Designing a minibinder for the molybdopterin synthase catalytic subunit

The site on this target, the molybdopterin synthase catalytic subunit from Permianibacter, mixes aromatic and aliphatic side chains with charged ones. A binder must cover the nonpolar surfaces without stranding polar groups away from water or a partner. All the complexes here are computer models, and every binding outcome is predicted rather than measured.

Target sequence: MLAVQAENFDVAELTTSLYDAAKNVGAVATFVGIVRADAVVKALELSHYPGMSEQSLALIAGEANARWPLAAVSIIHRVGKLLPGEQIVYVGTASAHRQAALEACAYIADQLKTRAVIWKKEHLVDGTRWVEPSEQDVAVAAQWR

Starting binder, 93 residues: QKVSIEEAIEHILKMIEIIEDFLEQPENFSPSYFKRKYQRFKLVIEYMEKELKELEKDEDVDEEELEYVKKNFEILKELLKEIKKELKKKEKR

Modelled complex:
């Protein structure tokens, strides 16, 4: 399942659906991004360009399916204004093999941070600022073969 | 999928804000990082242009609203040119 949505998601339901739908699943790996608590940041606003955002998720999921023998992949990315502690993004991968599930999940998480067509604005006590991926985030994404 | 006229203007205005913020302190970014941001903005703007062309074909779209969208899209394209100008400055150093 690939979605860009304002609504929250249920991690347990998403995770169960990864192995309910497939015959030969031996492992499921998950990543959940969460808005970090911060004394200065009051909210995280996620903006996207509809169509392009979904295409960016599909491209990354397709790359993972081509690189690893995956039974299922789910990526749910939220948009809109989120508070500290709220879920941002779910990545779930299912495979017959533990290593494939784990590596694909890590690959997808690394690619989303730099390649998803989604922008982050932090709402502070006294203003706003746009958040950019770090040079390290870009380097990590680029080092995958 | 067709974007509505209301969605188009919302997205264009937000992209203008993002690019203007990015351009406030261009010295804060390495040349390679700045180039990657330019390329990403360019791809999004090219996609927006395709959607705007589809809106122009829609007979139900109000002409005054369409003109407003097109005017702001031109502003967005000028901002992309400013990013490219700043990138050229960084590459000459």
């Amino acid at each position: 399942m690939l979605a860009v949505q304002a609504e929250n998601f249920d991690v347990a339901e998403l995770t169960t659906s990864l192995y309910d739908a497939a015959k030969n699943v031996g492992a499921v790996a998950t990543f959940v991004g969460i808005v970090r608590a911060d004394a200065v940041v009051k909210a995280l606003e996620l903006s996207h360009y509809p169509g392009m955002s979904e295409q960016s998720l599909a491209l990354i999921a397709g790359e993972a399916n081509a690189r690893w023998p995956l039974a299922a992949v789910s990526i749910i990315h939220r948009v809109g204004k989120l508070l500290p502690g709220e879920q941002i993004v779910y990545v779930g991968t299912a495979s017959a093999h533990r290593q494939a599930a784990l590596e694909a999940c890590a690959y997808i998480a690394d690619q989303l941070k730099t390649r998803a067509v989604i922008w982050k604005k932090e709402h502070l006590v006294d203003g706003t600022r746009w958040v950019e991926p770090s040079e390290q985030d870009v380097a990590v994404a680029a080092q995958w073969r | 999928q067709k974007v509505s006229i209301e969605e188009a203007i919302e997205h264009i205005l937000k992209m203008i804000e993002i690019i203007e913020d990015f351009l406030e302190q261009p010295e804060n970014f390495s040349p390679s990082y700045f180039k990657r941001k330019y390329q990403r903005f360019k791809l999004v703007i090219e996609y927006m242009e395709k959607e705007l062309k589809e809106l122009e074909k829609d007979e139900d779209v109000d002409e005054e609203e369409l003109e407003y969208v097109k005017k702001n899209f031109e502003i967005l394209k000028e901002l992309l040119k400013e990013i490219k100008k700043e990138l050229k400055k960084k590459e000459k150093r």

Each step makes replacements in the working design, the best binder so far, and is judged against it.

Step 1. Q: Binder Arg36, in helix 2, rests against target Val138. Is R36V positive, negative or null for predicted affinity? A: Null, most likely. Valine makes no lasting contact, while binder Arg40 gains a hydrogen bond to the backbone of target Thr114. The Val138 contact seems dispensable here. Arg36 stays.

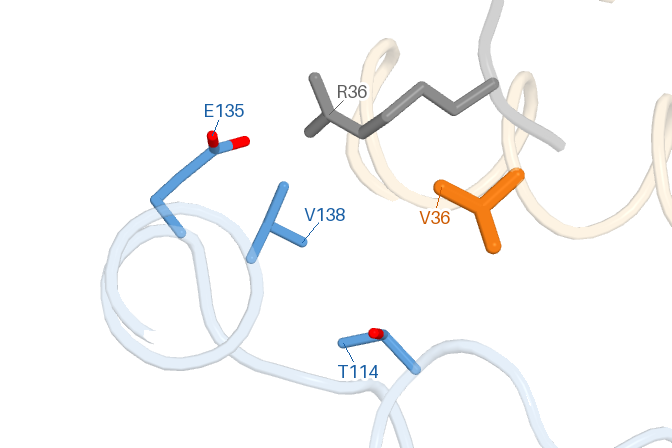
R36V beside target Thr114, Glu135 and Val138, with the old side chain gray, the new one orange and target residues blue. Only one of the repeated predictions is pictured each time, with dashes for its possible hydrogen bonds; the discussion ignores those that don't recur across predictions.

Step 2. Q: Binder Glu51, in helix 2, touches and hydrogen-bonds to target Tyr49. Does E51I affect predicted binding? A: It seems to: binding weakens. The model cannot place this binder with confidence. Isoleucine's inability to hydrogen-bond may be responsible. Glu51 stays.

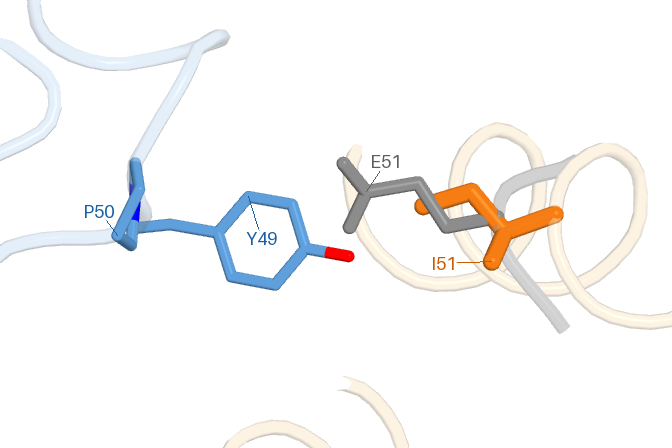
E51I with target Tyr49 and Pro50.

Step 3. Q: Binder Val44, in helix 2, nestles against target Tyr49, Met52 and Trp119. Does V44I retain less predicted affinity than the working design? A: No, it retains about the same. Isoleucine trades Tyr49 for target Val117, plausibly an even exchange of nonpolar contact. Val44 stays.

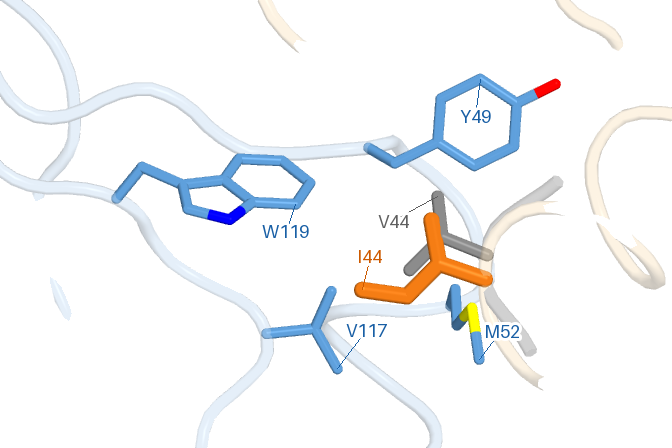
V44I among target Tyr49, Met52, Val117 and Trp119.

Step 4. Q: Binder Met48, in helix 2, lies against target Tyr49. Would M48A make predicted binding worse or better? A: Much better. Alanine still touches Tyr49, and binder Arg40 gains a hydrogen bond to the backbone of target Thr114. A small, helix-favoring side chain may let the helix settle closer. M48A enters the working design.

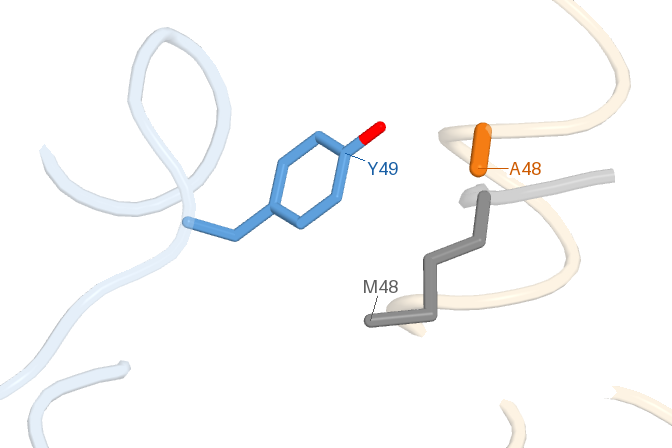
M48A next to target Tyr49.

Step 5. Q: Binder Val44 contacts target Tyr49, Met52 and Trp119. Is it true that V44K would impair predicted recognition? A: True, and severely. No reliable binding arrangement emerges, probably because lysine brings a charge into a nonpolar patch. Val44 stays.

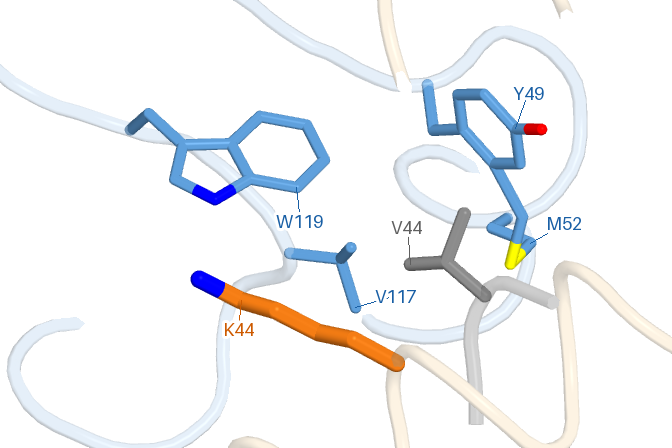
V44K among target Tyr49, Met52, Val117 and Trp119.

Step 6. Q: Binder Phe41, in helix 2, leans on target Trp119. Is F41Y predicted to bind more tightly than the working design? A: No; binding is weaker. Tyrosine keeps that contact, but binder Asp21 loses its bonds to target Lys121 and Trp130, and binder Phe29 leaves Trp130. New contacts elsewhere apparently fail to compensate. The added hydroxyl may shift the fit. Phe41 stays.

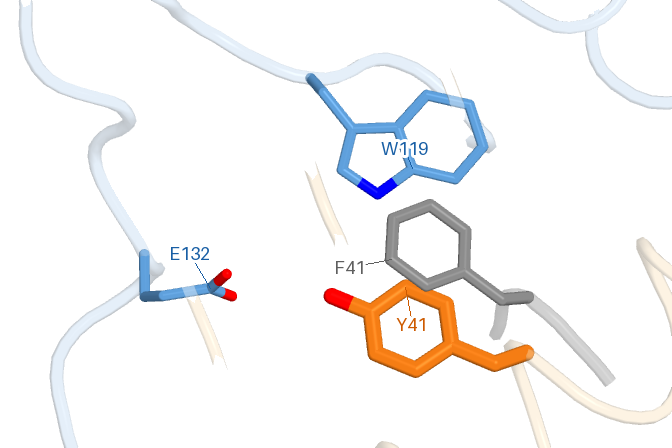
F41Y with target Trp119 and Glu132.

Step 7. Q: Binder Tyr47, in helix 2, covers target Tyr49, Gly51, Met52 and Gln55. How does Y47M rate for predicted affinity? A: Strongly negative, most likely. The binder's placement becomes uncertain. A flexible chain probably cannot cover this stretch as a broad ring does. Tyr47 stays.

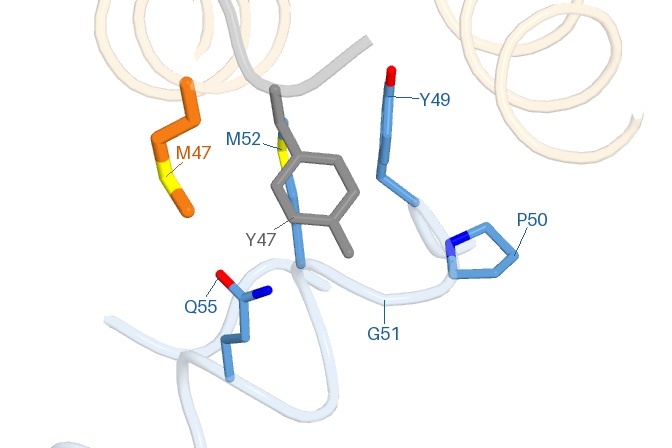
Y47M facing target Tyr49, Pro50, Gly51, Met52 and Gln55.

Step 8. Q: Binder Asp21, in helix 1, bonds to target Lys121 and Trp130. Binder Arg40, in helix 2, hydrogen-bonds to the backbone of target Thr114 and Ala116, and Glu51 to target Tyr49. Do D21M, R40Q and E51K together affect predicted binding? A: They seem to: binding weakens sharply. Met21 only touches Trp130, Gln40 bonds to Ala116 and Trp119, and Lys51 finds no stable partner. Lost polar links may explain this, though no replacement is isolated. None is kept.

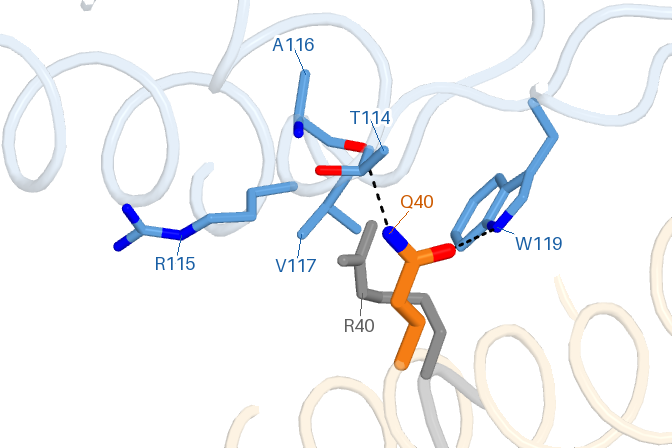
R40Q with target Thr114, Arg115, Ala116, Val117 and Trp119.

Step 9. Q: Binder His11, in helix 1, meets target Tyr49 and Pro50. Does H11N retain less predicted affinity? A: No, it holds more. Asparagine touches the same residues, so the contacts do not explain the gain. H11N is carried forward.

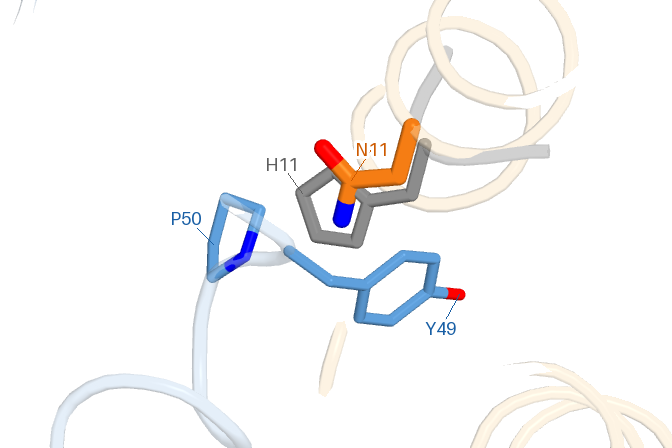
H11N beside target Tyr49 and Pro50.

Step 10. Q: Binder Tyr33, in helix 2, hydrogen-bonds to the backbone of target Val131 and touches Glu132 and Pro133. Would Y33E make modelled binding worse or better? A: Better. Glutamate keeps only the Glu132 contact, while binder Met15 reaches target Tyr49. With like charges now adjacent, the local contacts offer no clear explanation. Y33E joins the working design.

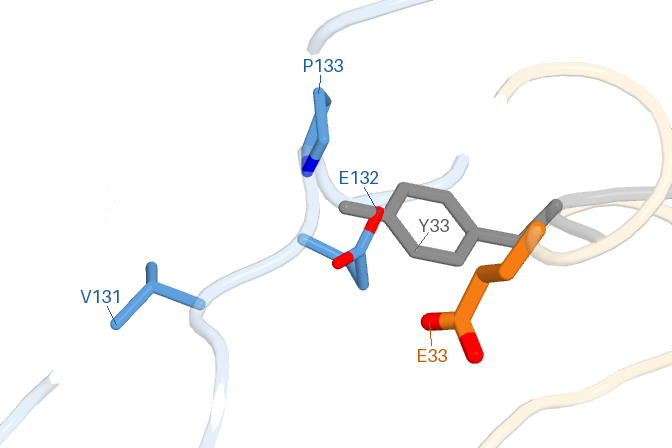
Y33E near target Val131, Glu132 and Pro133.

Step 11. Q: Binder Ile18, in helix 1, contacts target Ser47 and Trp130. Is it true that I18L would impair predicted recognition? A: Not true; recognition stays about steady. Leucine adds target Trp119, and binder Lys37 reaches Trp130, without evident benefit. Either nonpolar isomer seems to fit. Ile18 stays.

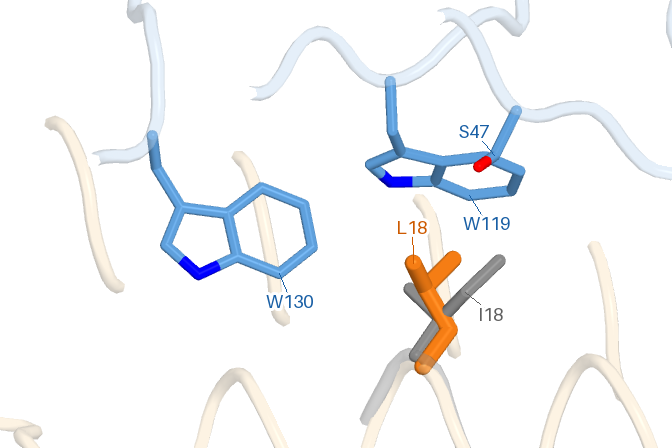
I18L with target Ser47, Trp119 and Trp130.

Step 12. Q: Binder Phe22, in helix 1, grazes target Trp130, and loop residue Asn28 has no regular partner. Binder Arg40 bonds to the backbone of target Thr114 and Ala116 and touches Val117 and Trp119. With F22V, N28Q and R40M, is predicted binding tighter? A: Yes, it is tighter. Val22 and Gln28 both settle against Trp130, and Gln28 hydrogen-bonds to its backbone. Met40 keeps only the nonpolar contacts, while binder Ile18 gains Trp119 and Lys37 gains Trp130. Fuller coverage of the tryptophans may help, but the credit cannot be divided. All three are carried forward.

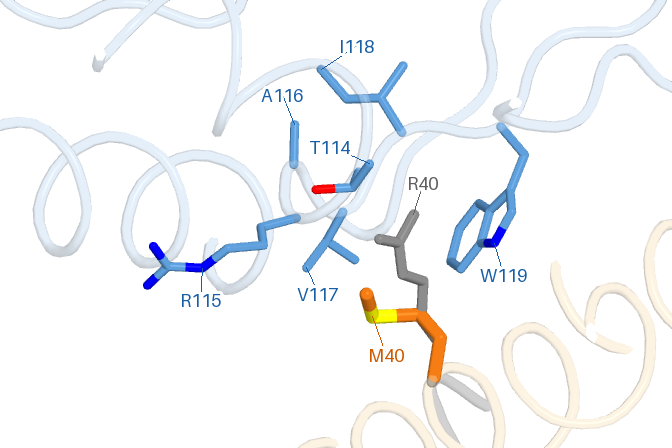
R40M with target Thr114, Arg115, Ala116, Val117, Ile118 and Trp119.

Step 13. Q: Binder Tyr47 now touches target Tyr49, Met52 and Gln55. Is Y47W positive, negative or null for predicted affinity? A: Null, most likely. Tryptophan keeps these contacts and adds target Gly51, suggesting that either broad ring serves. Tyr47 stays.

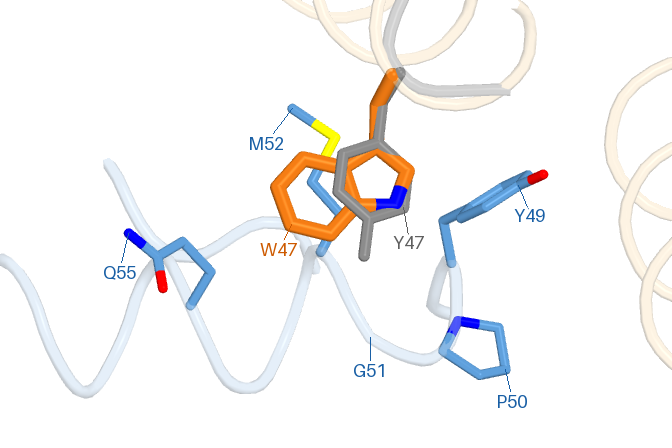
Y47W facing target Tyr49, Pro50, Gly51, Met52 and Gln55.

Step 14. Q: Binder Ile18 touches target Trp119 and Trp130, Tyr47 covers the patch around target Met52, and Glu51 bonds to target Tyr49. Do I18L, Y47W and E51D affect predicted binding? A: They seem to: binding weakens. Leu18 and Trp47 preserve their contacts, but Asp51 only brushes Tyr49, and binder Lys14 loses its salt bridge to target Glu45. Since the other replacements were neutral singly, the shorter acid is the main suspect, though untested alone. None is kept.

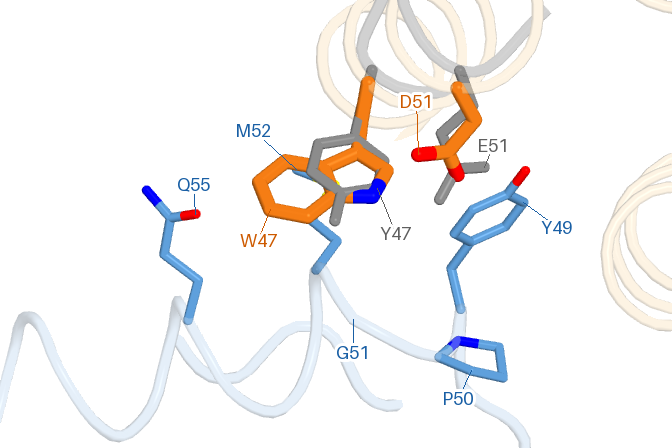
Y47W and E51D with target Tyr49, Pro50, Gly51, Met52 and Gln55.

Step 15. Q: Binder Lys37, in helix 2, touches target Trp130 and forms a salt bridge with Glu132. Binder Val44 and Tyr47 both meet target Tyr49 and Met52. Does a variant with K37Q, V44A and Y47W retain less predicted affinity? A: No, it retains about the same. Gln37 hydrogen-bonds to target Trp119 and Glu132, Ala44 keeps only Tyr49, and Trp47 adds Gly51. Binder Arg36 leaves target Val138 for Thr114, Glu132 and Pro133. Gains may offset losses. The working design is unchanged.

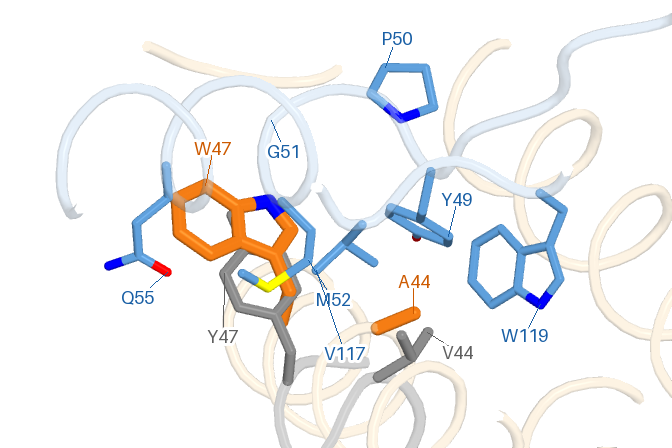
Y47W and V44A with target Tyr49, Pro50, Gly51, Met52, Gln55, Val117 and Trp119.

Step 16. Q: Binder Lys37 pairs with target Glu132, while Ala48 touches target Tyr49 and Glu51 bonds to it. Would K37R, A48E and E51L make predicted binding worse or better? A: Much worse. Arg37 keeps the salt bridge and adds target Trp119. Glu48 bonds to Tyr49, Leu51 holds no contact, and binder Tyr47 loses target Gln55. Crowding at 48 and the loss of Glu51 are plausible causes, but are not separated. None is kept.

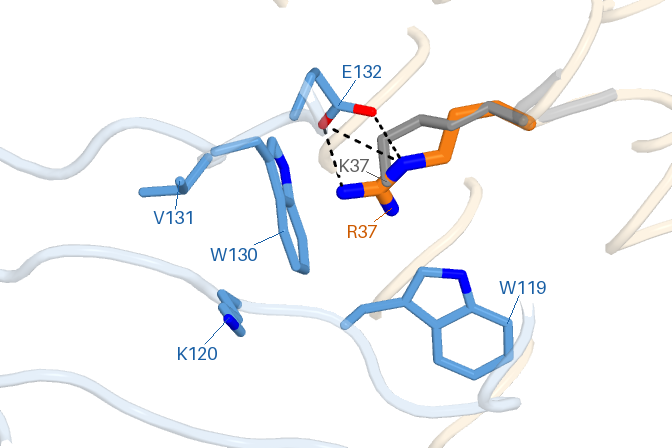
K37R with target Trp119, Lys120, Trp130, Val131 and Glu132.

Step 17. Q: In the binder's loop, Phe29 lies against target Trp130 and Glu132, and Ser30 has no lasting contact. Binder Arg36 pairs with target Glu135 and touches Val138. Is it true that F29S, S30R and R36Q would impair predicted recognition? A: True, recognition would be impaired. Arg30 takes over the Glu135 salt bridge and Gln36 keeps Val138, but Ser29 merely skims Glu132. Binder Gln28 loses its bond to Trp130, and Lys14 its bridge to target Glu45. Removing the ring may loosen the loop, though that replacement is not isolated. None is kept.

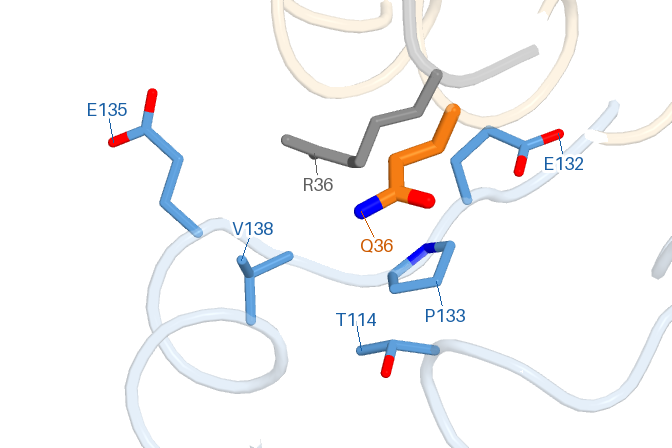
R36Q with target Thr114, Glu132, Pro133, Glu135 and Val138.

Step 18. Q: Binder Asn11 touches target Tyr49 and Pro50, Lys37 meets target Trp130 and Glu132, and Tyr47 covers target Tyr49, Met52 and Gln55. With N11S, K37M and Y47I, is predicted binding tighter? A: No; it is far weaker. Ser11 keeps only Tyr49, Met37 touches Glu132 without a salt bridge, and Ile47 keeps only Met52. Losing the ring echoes step 7, but any of the replacements could contribute. None is kept.

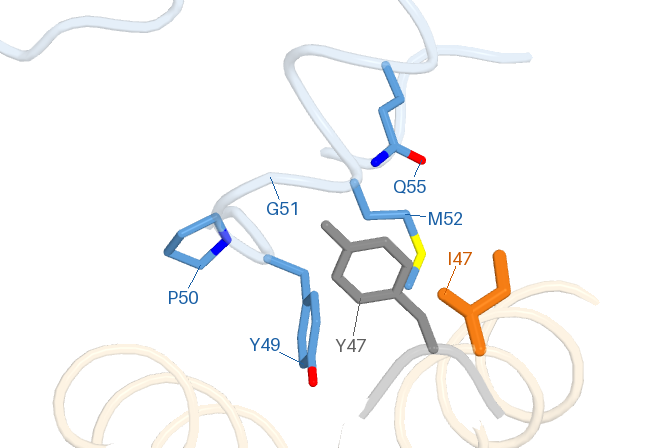
Y47I facing target Tyr49, Pro50, Gly51, Met52 and Gln55.

The best design overall is the one from step 12, carrying H11N, F22V, N28Q, Y33E, R40M and M48A. It is predicted to bind far better than the starting binder, and its interface is modelled with confidence.

Final sequence: QKVSIEEAIENILKMIEIIEDVLEQPEQFSPSEFKRKYQMFKLVIEYAEKELKELEKDEDVDEEELEYVKKNFEILKELLKEIKKELKKKEKR

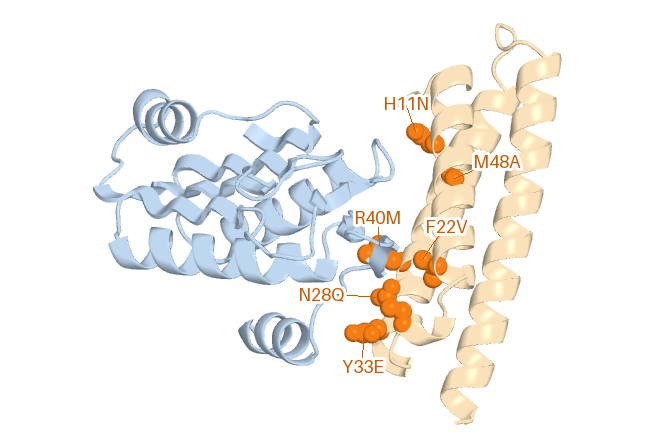
The whole final complex, with the target pale blue, the binder pale orange and side chains that differ from the start as orange spheres.

Around target Tyr49 and Met52, the predictions favor a binder with a broad aromatic ring at 47, a modest nonpolar side chain at 44, alanine at 48 and a hydrogen-bonding glutamate at 51. They also prefer asparagine to histidine at 11.

Over target Trp119 and Trp130, they favor largely nonpolar cover from binder Met15, isoleucine or leucine at 18, Phe29 and Phe41, with Val22, Gln28 and Met40 supported only as a group. At the edges, binder Lys14, Asp21, Arg36 and Lys37 pair with target Glu45, Lys121, Glu135 and Glu132, respectively, though no step proves any of these bridges essential. Glutamate is preferred to tyrosine at binder position 33, for unclear reasons.

The predictions argue against lysine at binder position 44, giving up the ring at 47, adding a hydroxyl at 41 and replacing Glu51. Extra contacts alone do not reliably improve predicted binding.